# Designing a minibinder for a DUF3263 protein

The target is a DUF3263 domain-containing protein from Actinomycetota.

Target sequence: MTDLDTVPLTDRDRAILDFERSWWTRGGVKETAIGEELELSASRYYALLAEIMDMPAAMDHDPLLVRRLRRLRDARRRSRAAGAEAARDADAGGRP

Starting minibinder: SVKEYIYYLREKLIEESKDLNDDEIIDKFVEYAQELVQKKKANKEDLEEYYEIAKEVMEEIGVSDETAKEIDEELKQMIKPISQ

The two are predicted to dock like this:
């Protein structure tokens, strides 16, 4: 049965998750390694990662990583929503 | 200087945790472990020392058992692939 909840990870999905788990063991700049190892722009990588982390198959592949990524995103969204409300009050004049 | 930085992280983690919820605390512990390896060239022994410091900090700041277990699992998983 191949409904959305059971869609398997593609090879690229797995490579992205595995890179996110292990990138810190490398020297150098993460975004440069993304281009060299995955042939993705940094912006494309993060967009794909955001989609992948919501897949049930991603949770099956690396539950610790996926739980941490989801928690961080949710915390940042909550913090940004609160900060955006405060910033609108203080930052009504627009950008510098 | 890696050992000195690990000593410094003890106080830094305690101070920063005052402004963070448990989920953010987990991320902070993991981020410092990554920094130690990536930027400070910490070896496995250094990360094991950091892990001991992290346990002391968790007791001091009073994280929940569930949060402590999560940090423990994350740090153990990070130490495992560092062979030396």
């Amino acid at each position: 049965m191949t409904d959305l909840d059971t869609v398997p990870l593609t090879d690229r999905d797995r490579a992205i998750l595995d890179f996110e788990r292990s990138w810190w063991t490398r020297g150098g700049v993460k975004e440069t390694a993304i281009g060299e190892e995955l042939e993705l722009s940094a912006s494309r990588y993060y967009a794909l990662l955001a989609e992948i982390m919501d897949m049930p198959a991603a949770m099956d592949h690396d539950p610790l990583l996926v739980r941490r990524l989801r928690r961080l995103r949710d915390a940042r969204r909550r913090s940004r929503a609160a900060g955006a409300e405060a910033a609108r009050d203080a930052d009504a004049g627009g950008r510098p | 200087s890696v050992k000195e930085y690990i000593y410094y992280l003890r106080e830094k983690l305690i101070e920063e945790s005052k402004d963070l919820n448990d989920d953010e605390i987990i991320d902070k512990f993991v981020e410092y472990a990554q920094e130690l390896v990536q930027k400070k060239k910490a070896n496995k022994e250094d990360l094991e020392e950091y892990y001991e410091i992290a346990k002391e900090v968790m007791e001091e700041i009073g994280v929940s058992d569930e949060t402590a277990k999560e940090i423990d699992e994350e740090l153990k998983q990070m130490i495992k692939p560092i062979s030396q």

All structures and binding outcomes here come from computation, and none has been measured.

## 1. What does p.Glu70Lys do in the binder's fourth helix?

Prediction: p.Glu70Lys comes out behind the starting design. Glu70 forms salt bridges with the target's Arg67 and Arg71, and with lysine there the binder cannot be placed reliably. A positive charge is probably unwelcome beside these arginines.

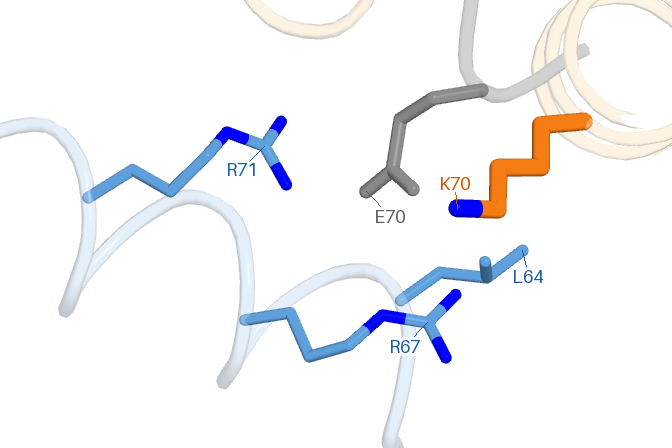
Binder mutation p.Glu70Lys with target Leu64, Arg67 and Arg71; the old side chain is gray, the new one orange and the target's residues blue. Only one of the repeated predictions is pictured each time, with dashes for its possible hydrogen bonds; the text goes by what most predictions agree on, which may be fewer bonds.

## 2. How does p.Gln34Leu fare in the second helix?

Prediction: The effect of p.Gln34Leu is negative. Gln34 rests against the target's Trp24. Leucine might seem a natural partner for an aromatic ring, but the modelled complex becomes uncertain, leaving no contacts to explain why.

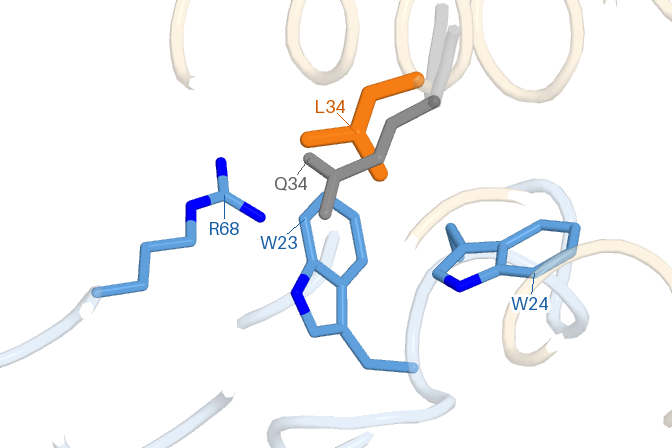
Mutation p.Gln34Leu with target Trp23, Trp24 and Arg68.

## 3. What happens with p.Glu31Asp?

Prediction: p.Glu31Asp comes out far ahead, and this variant becomes the current lead. Glu31, in the second helix, has no lasting target contact, whereas Asp31 forms a salt bridge with the target's Arg68. Binder Asp27 also gains a bridge to Arg68 and leans on Arg71, while binder Gln38 gains a hydrogen bond to the backbone of target Trp24. The shorter side chain may hold its charge where Arg68 can better use it.

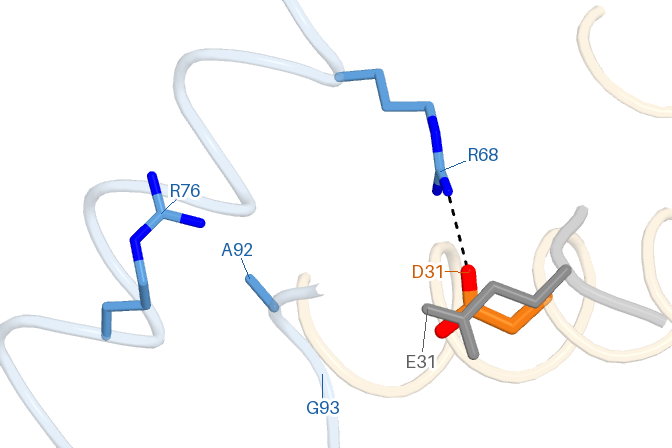
Mutation p.Glu31Asp with target Arg68, Arg76, Ala92 and Gly93.

## 4. What follows from p.Asp27Asn, one turn away?

Prediction: p.Asp27Asn falls far behind the current lead. Asp27 bridges the target's Arg68 and Arg71 and touches Leu72; neutral asparagine keeps only the Leu72 contact. Binder Asp31 loses Arg68, which pairs with binder Glu74 instead, and Gln38 loses its new backbone bond. The charge at position 27 seems to help organize the wider interface.

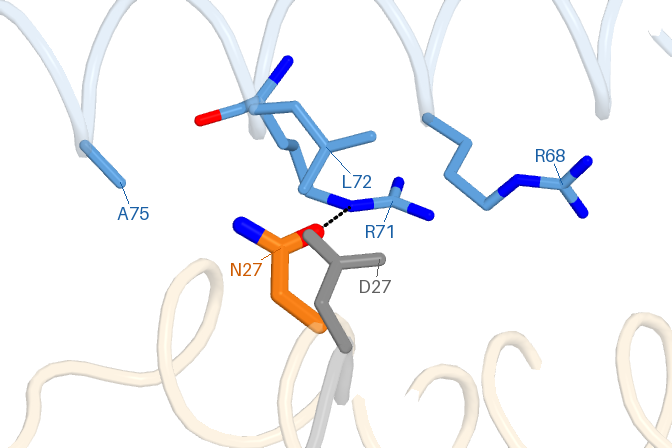
Mutation p.Asp27Asn with target Arg68, Arg71, Leu72 and Ala75.

## 5. How do p.Val30Gln and p.Gln34Tyr work together?

Prediction: Combined, p.Val30Gln and p.Gln34Tyr have a strongly negative effect. Both second-helix positions keep their target partners, Arg68 and Trp24 respectively. Gln30 adds a hydrogen bond to Arg71 and Tyr34 reaches Arg68, but binder Glu73 loses its salt bridge to Arg67. Extra contacts need not mean a better design, and neither mutation can be blamed alone.

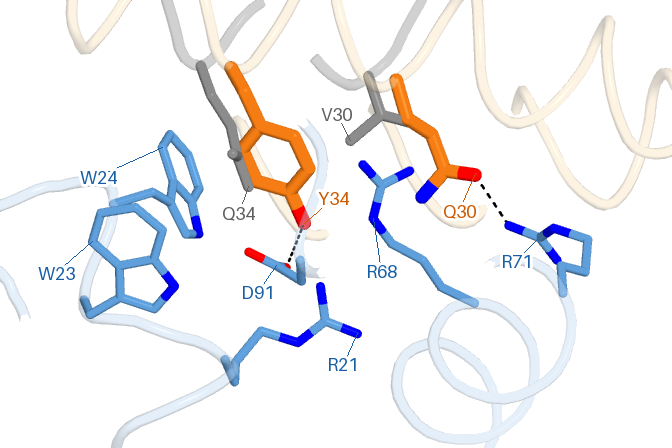
Mutations p.Val30Gln and p.Gln34Tyr with target Arg21, Trp23, Trp24, Arg68, Arg71 and Asp91.

## 6. What does p.Met78Glu change in the fourth helix?

Prediction: p.Met78Glu lands well behind the current lead. Met78 lies against the target's Trp24. Glutamate keeps that contact, hydrogen-bonds to the tryptophan and forms a salt bridge with target Arg21. Binder Pro81 also meets Trp24, while Gln38 loses its bond to that residue's backbone. Partly burying a charge may cost more than the new bonds return.

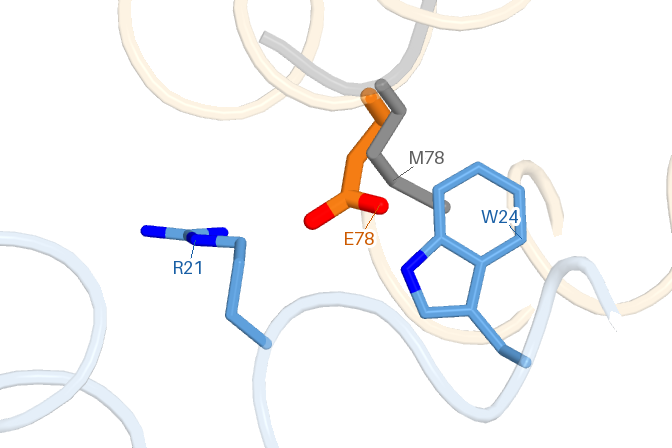
Mutation p.Met78Glu with target Arg21 and Trp24.

## 7. And p.Met78Phe at the same position?

Prediction: The effect of p.Met78Phe is strongly negative too. Where methionine nestles against target Trp24, phenylalanine yields no dependable binding arrangement. Taken with the glutamate variant, this suggests the site prefers a side chain that is both nonpolar and flexible.

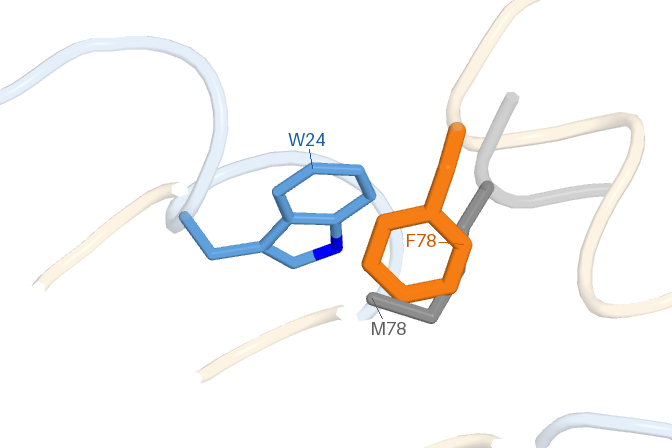
Mutation p.Met78Phe with target Trp24.

## 8. Where does p.Asp23Lys leave the design?

Prediction: p.Asp23Lys leaves it far behind. Both side chains touch the target's Arg71 from the binder's second helix, so the contacts do not explain the drop. Repulsion between lysine and the target's arginines is a plausible cause.

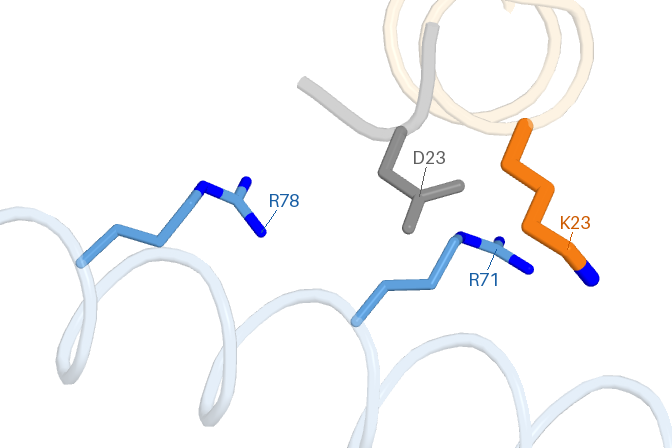
Mutation p.Asp23Lys with target Arg71 and Arg78.

## 9. What about p.Glu24Lys next door?

Prediction: With p.Glu24Lys, the effect is large and negative. Binder Glu24 forms a salt bridge with target Arg78, and after the charge reversal the model cannot settle on a complex. Lysine presumably turns that attraction into repulsion.

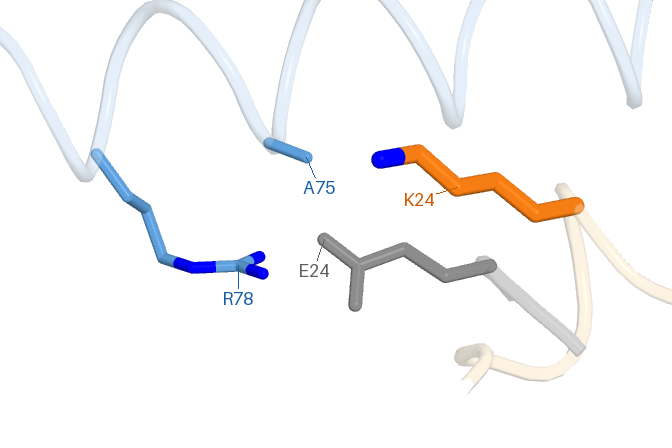
Mutation p.Glu24Lys with target Ala75 and Arg78.

## 10. How does the binder respond to p.Glu70Ser?

Prediction: p.Glu70Ser trails the current lead by a wide margin. Serine is too short and uncharged to replace the glutamate's bridges to target Arg67 and Arg71, and the binder's placement becomes uncertain. Since lysine also loses here, the acid itself appears to matter.

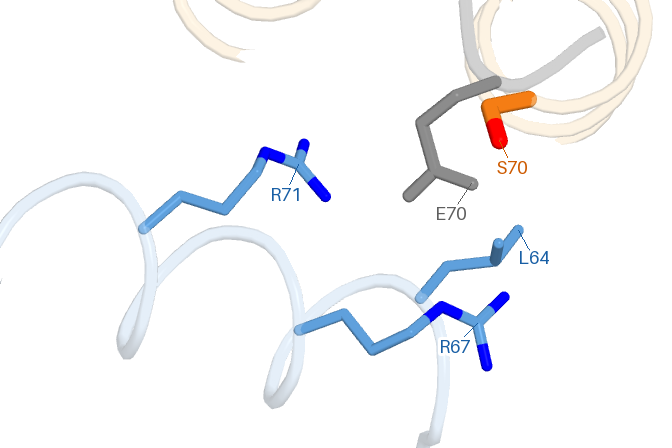
Mutation p.Glu70Ser with target Leu64, Arg67 and Arg71.

## 11. What does p.Glu24Tyr bring?

Prediction: p.Glu24Tyr brings a strongly negative effect. The binder trades its salt bridge with target Arg78 for a contact between tyrosine and target Ala75. That small nonpolar surface is apparently a poor substitute for a charged partner.

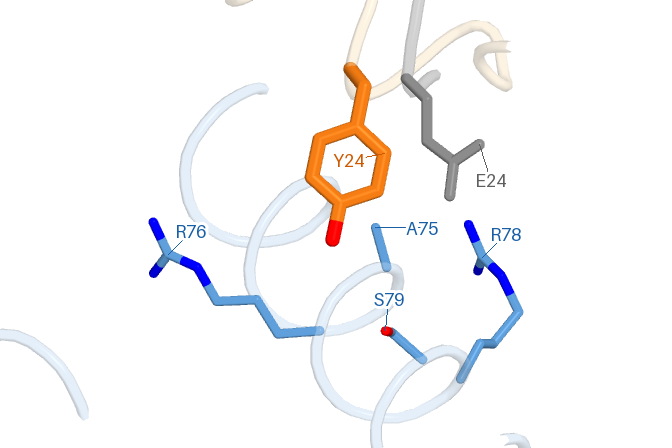
Mutation p.Glu24Tyr with target Ala75, Arg76, Arg78 and Ser79.

## 12. How do p.Asp27Glu and p.Lys28Gly fare as a pair?

Prediction: Together, p.Asp27Glu and p.Lys28Gly come out far behind. Glu27 preserves the bridges to target Arg68 and Arg71 and the contact with Leu72, though it leans on Arg68 instead of Arg71. Position 28 has no regular target contact before or after. Glycine may destabilize the second helix, or the longer acid may fit poorly; this variant cannot separate the two.

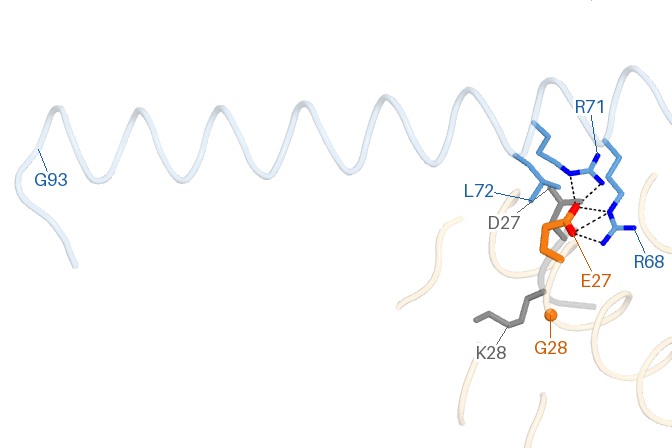
Mutations p.Asp27Glu and p.Lys28Gly with target Arg68, Arg71, Leu72 and Gly93.

## 13. What comes of p.Val30Ile with p.Glu74Ile?

Prediction: The joint effect of p.Val30Ile and p.Glu74Ile is strongly negative. In the current lead, Val30 touches target Arg68, while Glu74 in the fourth helix touches Leu64 and bridges Arg71. The variant has no trustworthy docked structure. Losing the acid could be responsible, but so could extra bulk at position 30.

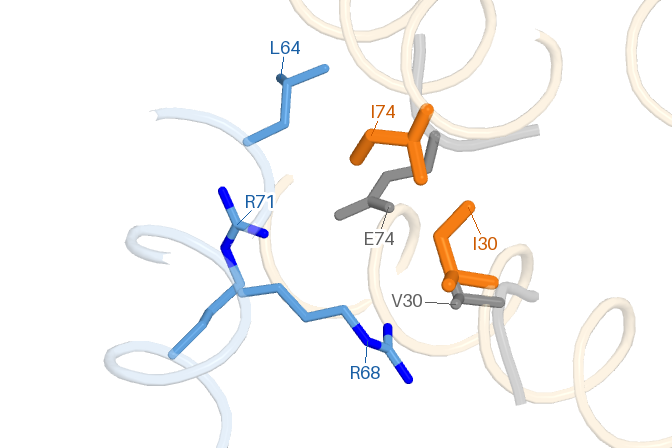
Mutations p.Val30Ile and p.Glu74Ile with target Leu64, Arg68 and Arg71.

## 14. What is the result of p.Asp27Tyr with p.Glu74Asp?

Prediction: p.Asp27Tyr and p.Glu74Asp put the design far behind, with its position on the target unresolved. Tyrosine removes the charge that pairs with target Arg68 and Arg71, and aspartate shortens the reach toward Leu64 and Arg71. The asparagine variant makes position 27 a likely contributor, though both mutations may play a part.

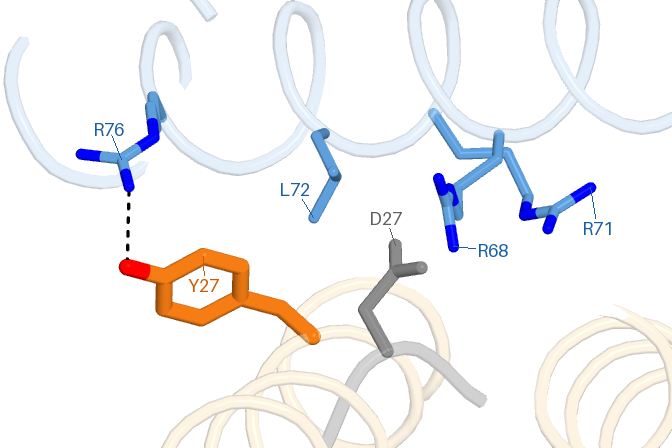
Mutation p.Asp27Tyr with target Arg68, Arg71, Leu72 and Arg76.

## 15. What do p.Glu24Asp and p.Ile82Val do together?

Prediction: p.Glu24Asp and p.Ile82Val come out far ahead, and both carry into the current lead. Binder Asp24 keeps the salt bridge to target Arg78, and Val82, in the binder's terminal loop, keeps the contact with target Trp24. Shorter side chains may fit more neatly, but the unchanged contacts neither explain the gain nor assign it to one mutation.

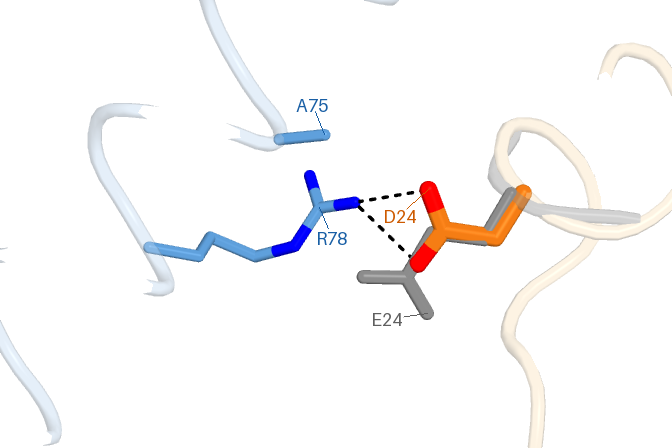
Mutation p.Glu24Asp with target Ala75 and Arg78.

## 16. How does p.Gln38His affect the second helix's contacts?

Prediction: The effect of p.Gln38His is positive, and the mutation is kept. In the current lead, Gln38 touches the target's Trp23 and Trp24. Histidine retains both, adds Gly27 and hydrogen-bonds to the backbone of Arg26 and Gly28, although binder Glu70 no longer lies as snugly against target Arg67. A flat, polar ring seems suited to a spot where tryptophans meet a loop's backbone.

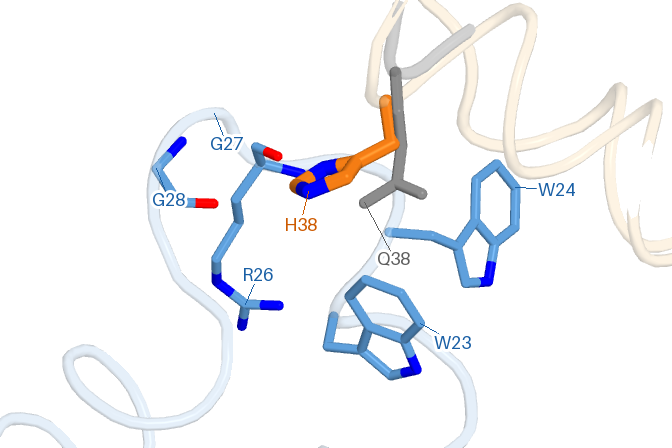
Mutation p.Gln38His with target Trp23, Trp24, Arg26, Gly27 and Gly28.

## What this target wants

The best design carries p.Glu24Asp, p.Glu31Asp, p.Gln38His and p.Ile82Val. It comes out far ahead of the start in the prediction, with a confidently modelled interface.

Final minibinder: SVKEYIYYLREKLIEESKDLNDDDIIDKFVDYAQELVHKKKANKEDLEEYYEIAKEVMEEIGVSDETAKEIDEELKQMIKPVSQ

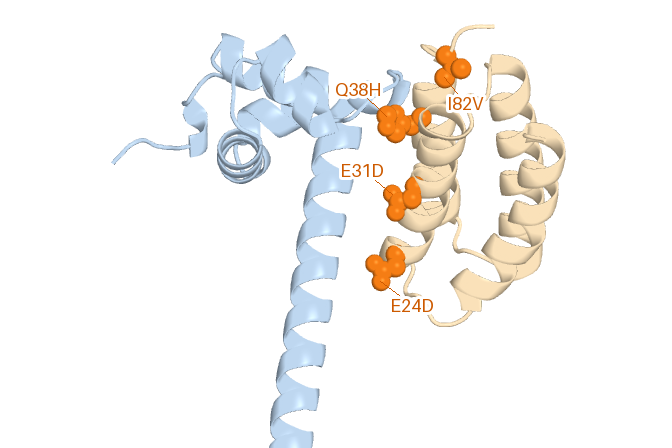
The final complex, with the target pale blue, the binder pale orange and side chains that differ from the start as orange spheres.

The predictions favor acids facing the target's arginines. Binder Asp27 and Asp31 share Arg68, Asp24 pairs with Arg78, and Asp23 lies beside Arg71. From the fourth helix, Glu70 bridges Arg67 and Arg71, with Glu73 and Glu74 supporting it and touching Leu64. Length counts as well as charge, most clearly at position 31, where aspartate outperforms glutamate.

Around target Trp24, the predictions favor Gln34, flexible Met78 and compact nonpolar Val37 and Val82, with His38 bonding to the neighboring loop. They argue against lysine at binder positions 23, 24 and 70, neutral replacements at 24, 27 and 70, leucine at 34, and glutamate or phenylalanine at 78. Larger residues at position 30 appear only in paired mutations, both of which lose, so valine remains the safer choice.